The target is a NUDIX hydrolase from Actinomycetes.

Target sequence: MNDLVARLWRSIGGSVQWRLLWLSQAKFMVGVTGIVRDGDGRVLLLRHRLWPEGRQWGLPTGGAMKGETFQETVVREVREETGLKVRVGELVQLKSGYRLRVEVAYEAEFAGGTMKIDPKEILEARWFAPDDLPEGTLESHRLLIFGKAN

Starting binder sequence: MKVTAEVKKYESENGKSALVEVKDENGKELLAVYAKYKRGKVSFFPLDDFDPNVSDELIDKAYEIAEEAVKQ

The predicted pose of the binder on its target:
């Protein structure tokens, strides 16, 4: 390698090096899903306004944001969509393969709060026994609930 | 193969969302992508697995359509 090039790289500030490295790297979008269970083993599902008829029910989901962990994404999305507090548990899905996309899912436990829905994007939120999920449950989320997504 | 794209949009005070469904000429769903736009950020969420024969170009186009739908 050219010694001059290496010296020039090291002579610029760390902030500049970071920006140059960042521009050269692939950027992935990350979708984060929370499997929120209560103390009776029921699962929190949300009925989405825009999801296709016959599969409108799904788990809390959202996009990861800069400056938060994926666990923090679960906490934020559940709070924003339902007002509920959760404690995040084990990672149960890490899936890639859609051109710079990653999907992750975590187990989570209900940890308090009172359900409060702003019925714009989410029409309703309910707790369901895992053996009695609504027929309109998104199939990929049904698989997550039963631990078969991996 | 010929495909059609259906776009549904919803706008609220808190942001915009959209569903893009792509189907083949027989009406079989090839992919569905849900997008949310909130506080200047777009999040994408594929609904279920895409048809395994879907090209990367079609996936990219669906994401582009979804992004445009929530940013306008």
């Amino acid at each position: 390698m050219n010694d001059l090039v290496a010296r020039l790289w090291r002579s610029i500030g760390g902030s500049v090096q970071w920006r140059l490295l960042w521009l050269s790297q692939a950027k992935f979008m990350v979708g984060v899903t929370g499997i929120v269970r209560d103390g009776d083993g029921r699962v929190l599902l949300l009925r989405h306004r825009l999801w296709p008829e016959g599969r409108q029910w799904g788990l809390p989901t959202g996009g990861a944001m800069k400056g938060e962990t994926f666990q923090e994404t679960v906490v934020r999305e559940v709070r924003e969509e339902t007002g509920l507090k959760v404690r995040v548990g084990e990672l149960v899905q890490l899936k890639s393969g859609y051109r710079l996309r990653v999907e992750v899912a975590y187990e989570a436990e209900f940890a308090g709060g009172t359900m409060k829905i702003d019925p714009k994007e989410i029409l309703e939120a309910r707790w369901f026994a895992p053996d009695d999920l609504p027929e309109g449950t998104l199939e990929s989320h049904r698989l997550l609930i039963f631990g078969k997504a991996n | 193969m010929k495909v059609t794209a259906e776009v549904k949009k919803y706008e609220s005070e808190n942001g915009k969302s959209a569903l893009v469904e792509v189907k083949d000429e027989n009406g079989k769903e090839l992919l569905a992508v849900y997008a949310k736009y909130k506080r200047g950020k777009v999040s994408f969420f594929p609904l279920d697995d895409f048809d395994p024969n879907v090209s990367d170009e079609l996936i990219d186009k669906a994401y582009e359509i979804a992004e445009e739908a929530v940013k306008q």

Every structure and effect described here comes from computational prediction, without any laboratory measurement.

The first candidate introduces S12A and L19A into the starting binder. S12, on the first strand, rests against target K120, while L19, on the second, covers the target loop residues L50, W51 and P52. Incorporating these mutations is predicted to reduce affinity sharply, so the starting design remains the current lead. A12 still meets K120, but A19 reaches only L50. Alanine is probably too short to cover this hydrophobic patch, although the two effects are not separated.

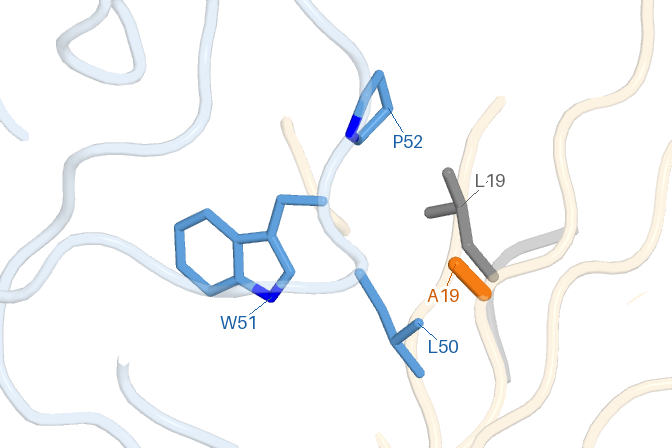
L19A beside target L50, W51 and P52, with the old side chain in gray, the new one in orange and target residues in blue. Only one of the repeated predictions is pictured each time, with dashes for its possible hydrogen bonds; the discussion ignores those that don't recur across predictions.

The next candidate pairs S12E, again beside target K120, with D60Y, which replaces a helix aspartate that forms a salt bridge with target R99. Our reading of the prediction is a probable loss in affinity, and the pair is set aside. E12 touches K120 without forming a salt bridge, and Y60 only grazes target L100. The lost charge pairing with R99 is a plausible cause.

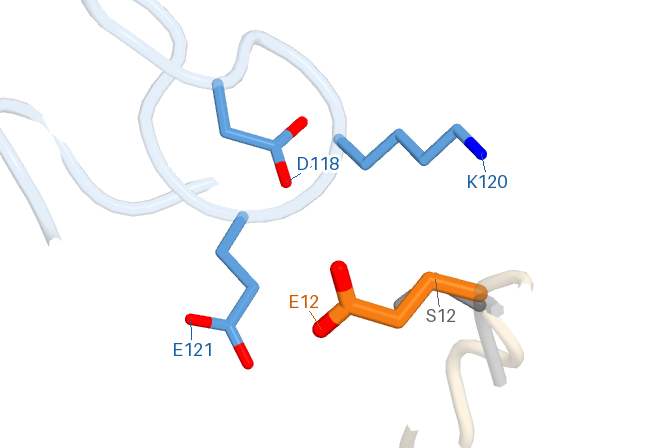
S12E with target D118, K120 and E121.

K8M alters a first-strand lysine that brushes target L50, and D60W replaces the same partner of target R99. The modelled grip of this variant on the target loosens greatly. M8 remains peripheral, while W60 lies against target L100 instead of R99. Binder L19 also loses target W51, and binder F44 loses its backbone hydrogen bond to target R101, suggesting a disturbance that extends beyond the missing salt bridge.

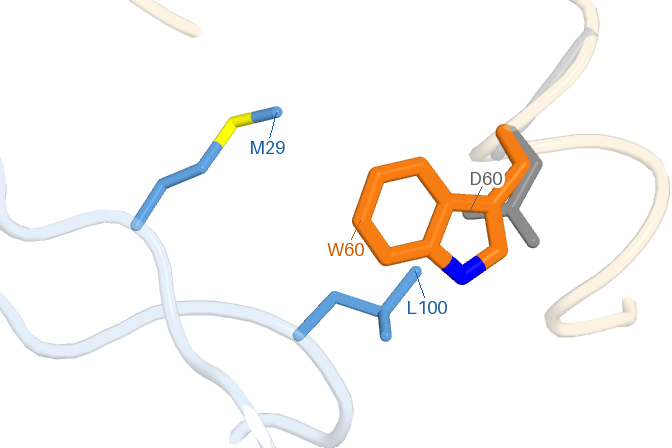
D60W near target M29 and L100, with the old binder superimposed on the new pose.

L19Y enlarges the binder leucine covering target L50, W51 and P52. It accompanies F44E on the fourth strand, where phenylalanine contacts target M29 and bonds through its backbone to target R101. Incorporating both is expected to reduce affinity severely. The binder can no longer be placed reliably, so new contacts cannot be assigned. Crowding at the loop or a charge beside methionine could be responsible.

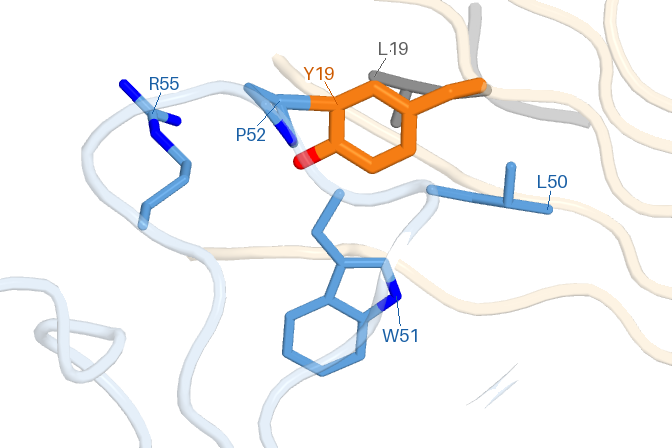
L19Y with target L50, W51, P52 and R55.

Y10V shortens a first-strand tyrosine lying against target R49, L50 and K120, while S17L replaces a second-strand serine in marginal contact with L50. We read the prediction as a probable gain in affinity, and this candidate becomes the current lead. V10 retains L50, and L17 reaches target E121. Binder S12 draws away from K120, while binder E13 gains a backbone hydrogen bond to target D118, despite their like charges. The aliphatic pair may let this edge of the sheet settle more favorably, but neither mutation can be credited alone.

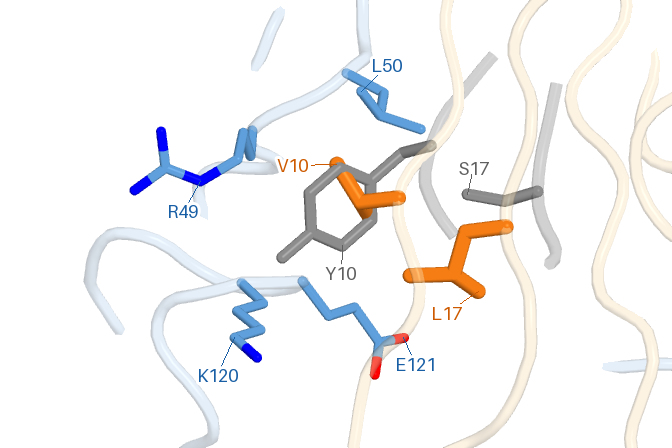
Y10V and S17L with target R49, L50, K120 and E121.

On this background, A18R changes a second-strand alanine that skims target L50, and F45A removes a fourth-strand ring resting on target T61. The predicted grip loosens markedly, and neither mutation is kept. A45 has no stable target contact, and R18 adds none. Binder E21 loses target P52, and the backbone bond from binder F44 to target R101 disappears. Since its neighbors face the target, position 18 probably points into the binder, where arginine would fit poorly; the lost ring may also contribute.

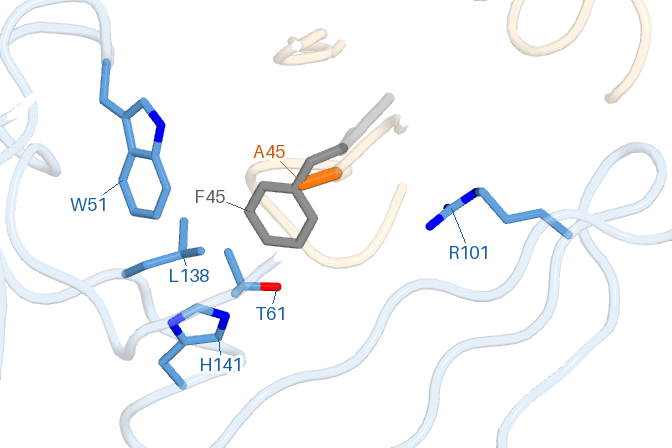
F45A among target W51, T61, R101, L138 and H141.

F45S removes the same ring from target T61, this time with D48G, in a binder loop that leans on target L138. Incorporating the pair is not predicted to alter affinity appreciably, and the current lead stands. S45 only brushes target R101, and G48 scarcely reaches L138. Binder L19 loses target W51, and binder D56 loses its salt bridge to target R99. These losses do not explain the neutral result, which nevertheless suggests that position 45 need not be aromatic.

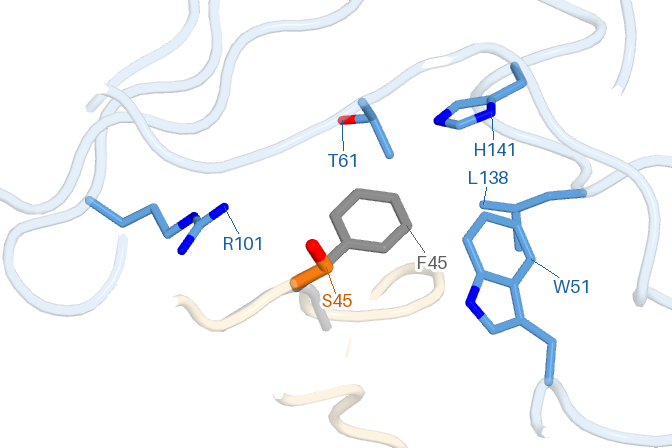
F45S among target W51, T61, R101, L138 and H141.

E21Q neutralizes a second-strand glutamate beside target P52, and F45Q places an amide where the ring meets target T61. Our reading is a probable gain in computed affinity, and both mutations join Y10V and S17L in the current lead. Q21 keeps P52, Q45 contacts target W51 as well as T61, and binder K38 gains a salt bridge to target E121. Glutamine may offer reach and polarity suited to this partly polar site, although removing the charge at position 21 could matter as much.

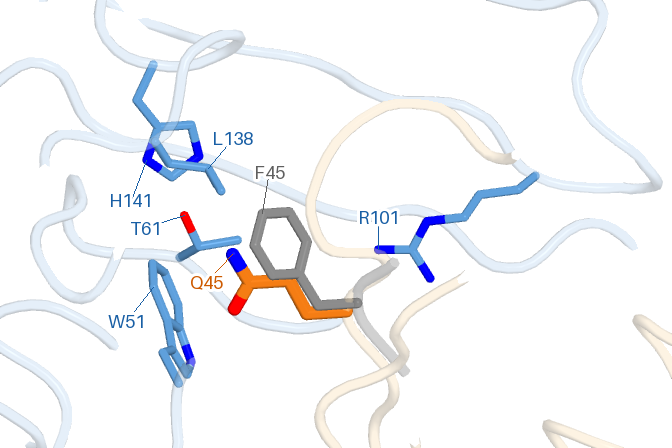
F45Q among target W51, T61, R101, L138 and H141.

K38R exchanges the third-strand lysine paired with target E121, while K41Q changes a fourth-strand lysine with no persistent target partner. The modelled grip neither tightens nor loosens, so the pair is not adopted. R38 bridges target E80 and E121, Q41 meets target M65, and binder K36 bonds to the backbone of target T61, but binder L19 loses target W51. Either basic residue appears to suit this acidic patch.

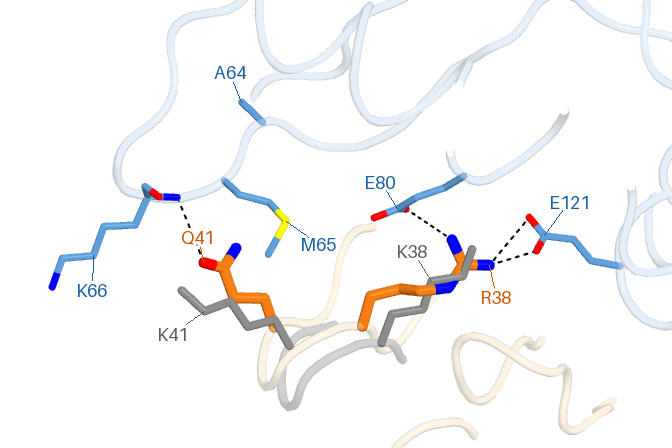
K38R and K41Q with target M65, E80 and E121.

E11I replaces a first-strand glutamate at the fringe of target K120, and L19A again shortens the leucine over target L50, W51 and P52. Incorporating them is predicted to reduce affinity. I11 stays marginal, and A19 keeps only L50. Binder Y34, K38 and Q45 also lose target H48, E121 and W51, respectively. The recurrence of a loss with a different companion mutation strengthens the inference that leucine's reach matters here.

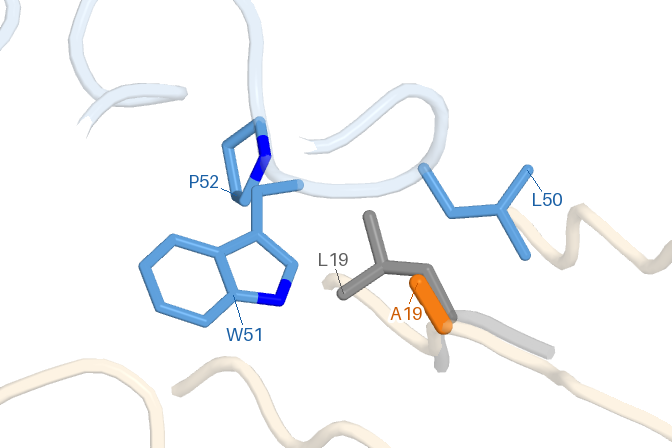
L19A beside target L50, W51 and P52.

In the binder loop after the fourth strand, L47W enlarges a leucine nestled among target W51, P52 and L138, and D49E lengthens an aspartate paired with target K95. We read the computed result as a probable loss in affinity. E49 preserves the salt bridge, whereas W47 keeps W51 and P52 but gives up L138. Binder N14 gains hydrogen bonds to target E80 and E121, yet binder L19, Y34 and K38 lose contacts. The indole may be too bulky to fit without shifting the sheet.

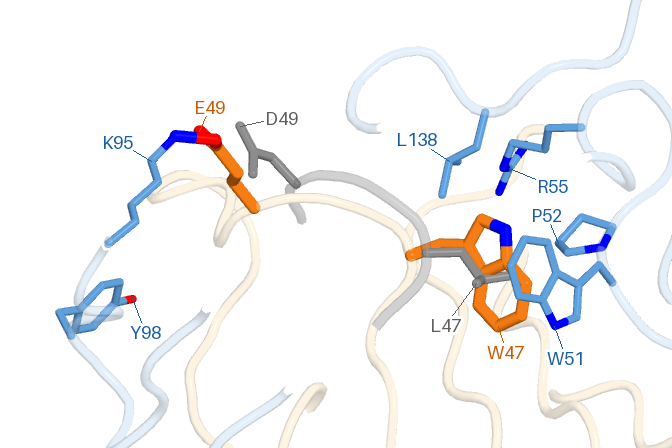
L47W and D49E with target W51, P52, K95 and L138.

R39N and D49L both remove charges from binder loops. R39 pairs with target E80 while lying near the like-charged target R76, and D49 pairs with target K95. The predicted grip of this variant loosens. Neither new residue holds a target contact, and binder K36 loses its bridges to target E81 and E121. New hydrogen bonds from binder S12 and N14 apparently fail to compensate for the diminished charge complementarity.

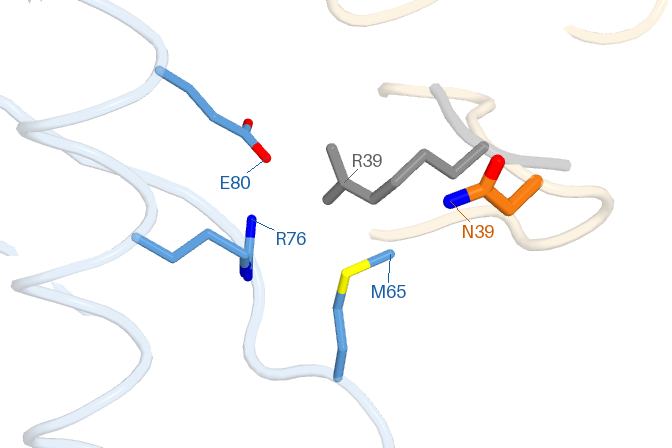
R39N with target M65, R76 and E80.

A32D adds a charge to the third strand, where alanine lightly touches target R55, and P46W replaces a fourth-strand proline lying against target R101. Incorporating the two is expected to reduce affinity greatly. D32 forms a salt bridge with R55, and W46 still contacts R101, but the backbone bond from binder F44 to R101 is lost. Binder Y34 and Q45 also lose target H48 and W51, respectively. A large ring in place of proline may push the strand out of alignment.

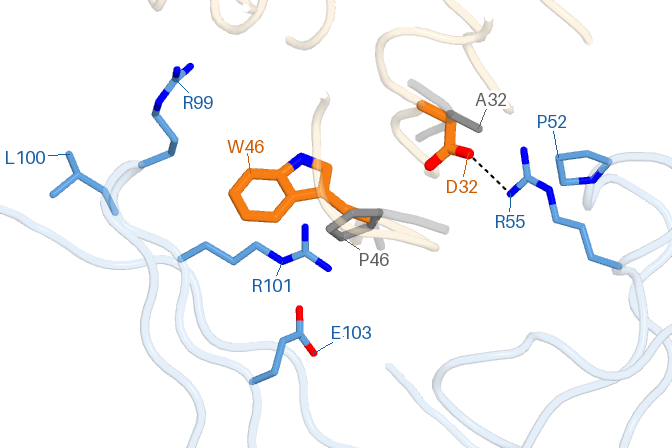
P46W and A32D with target P52, R55, R99, R101 and E103.

P46W, at the proline against target R101, is next combined with S12E, at a serine now only grazing target D118 and K120. Our reading is probably a large loss in predicted affinity. E12 contacts K120 and W46 contacts R101, while binder Y34 and V54 gain hydrogen bonds to target E121 and R99. However, F44 again loses its backbone bond, and Y34 again leaves target H48. This shared pattern implicates P46W, although it is never tested alone.

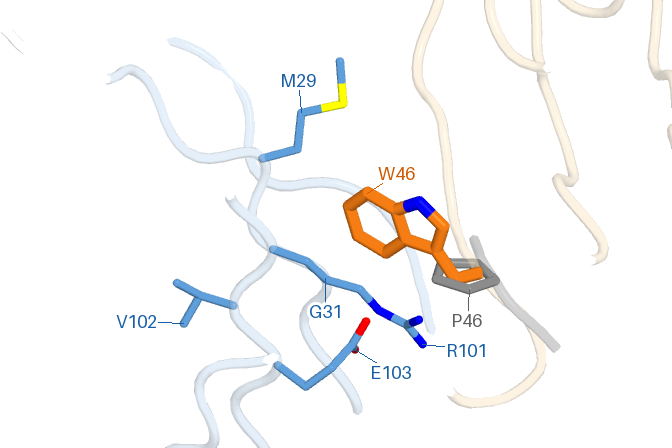
P46W with target M29, G31, R101, V102 and E103.

V10I slightly enlarges the binder valine on target L50, while L17S restores serine where leucine meets target E121. The computed grip is essentially unchanged, and the current lead is retained. I10 contacts both L50 and E121, which S17 only skims. Binder K36 and K38 lose their bridges to E121, while binder Y34 gains a hydrogen bond to it, and binder F50 and D60 settle against target Y98 and R99. Isoleucine may partly take over the role of L17.

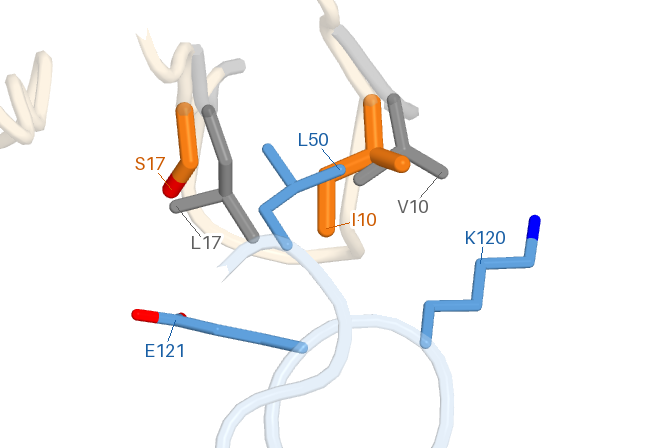
V10I and L17S with target L50, K120 and E121.

On the third strand, A32L enlarges the alanine near target R55, and Y34F removes the hydroxyl from a tyrosine contacting target H48, L50 and W51. Incorporating both is predicted to reduce affinity sharply. L32 reaches target P52, and F34 keeps L50 and W51 but loses H48. Binder L19 and Q45 lose W51, and binder L47 loses P52. Bulk at position 32 may displace these neighbors, consistent with the A32D candidate, although the missing hydroxyl could also be responsible.

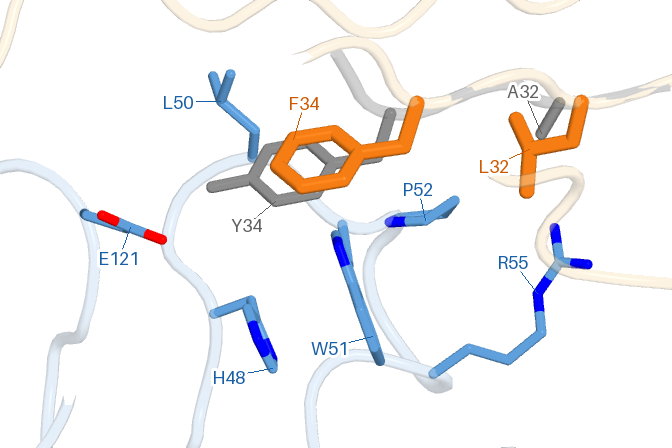
Y34F and A32L with target H48, L50, W51, P52 and R55.

A18F puts a ring on the binder alanine that skims target L50, and D56Q neutralizes a helix aspartate salt-bridged to target R99. We read the prediction as probably a large loss in affinity, and the pair is discarded. F18 remains peripheral, while Q56 stays against R99 and bonds to its backbone. Despite new hydrogen bonds to target T61, binder L19 and Q45 both lose target W51. Crowding within the binder, as proposed for A18R, and the lost salt bridge are both plausible causes.

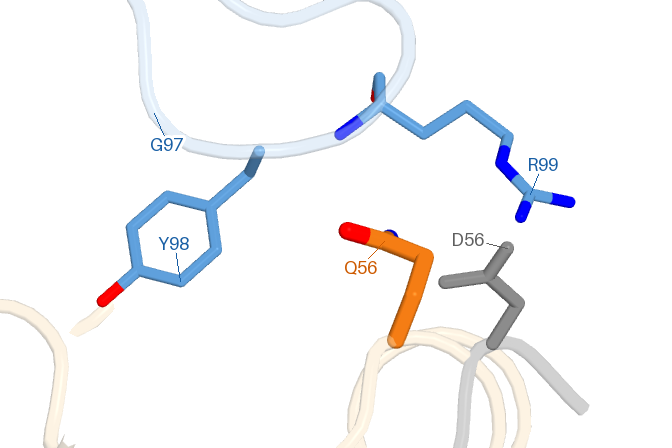
D56Q with target G97, Y98 and R99.

The best design overall carries Y10V, S17L, E21Q and F45Q. Its interface is modelled with confidence, and it is predicted to bind far better than the starting design.

Final binder sequence: MKVTAEVKKVESENGKLALVQVKDENGKELLAVYAKYKRGKVSFQPLDDFDPNVSDELIDKAYEIAEEAVKQ

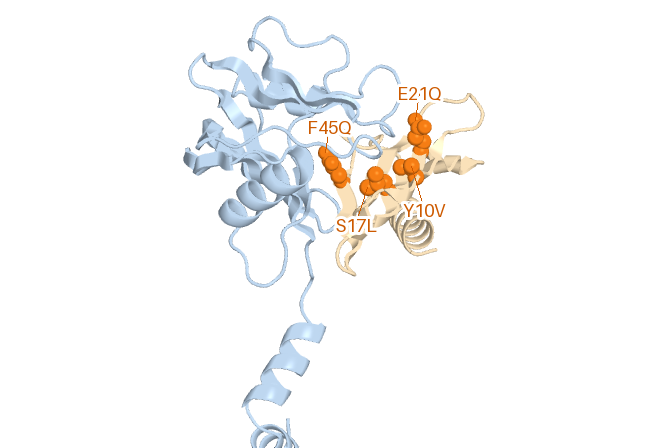
The whole final complex, with the target in pale blue, the binder in pale orange and side chains that differ from the start as orange spheres.

The predictions favor a binder that fits closely around the target's hydrophobic L50, W51 and P52 loop, using leucine at binder positions 19 and 47, tyrosine at 34 and a compact branched residue, valine or isoleucine, at 10. Glutamines at 21 and 45 are favored as a pair, meeting target P52, W51 and T61. Alongside them, the preferred designs keep binder F44 against target M29 and binder P46 against target R101, with the backbone hydrogen bond from F44 to R101 intact.

Around this center, the predictions favor complementary charges. Basic residues at binder positions 36, 38 and 39 face target E77, E80, E81 and E121, with lysine or arginine acceptable at 38. Acidic residues at binder positions 29 and 49 face target R55 and K95, and those at 56 and 60 face target R99.

Because the mutations come in pairs, each positional preference remains an inference. With that limit, the predictions argue against shrinking or enlarging binder L19, adding bulk at 18, 32, 46 or 47, placing a charge at 44, or removing the charges at 39, 49, 56 and 60. Added peripheral contacts bring no predicted gain in these candidates when the binder's contacts with target W51 or its backbone bond to target R101 are eroded.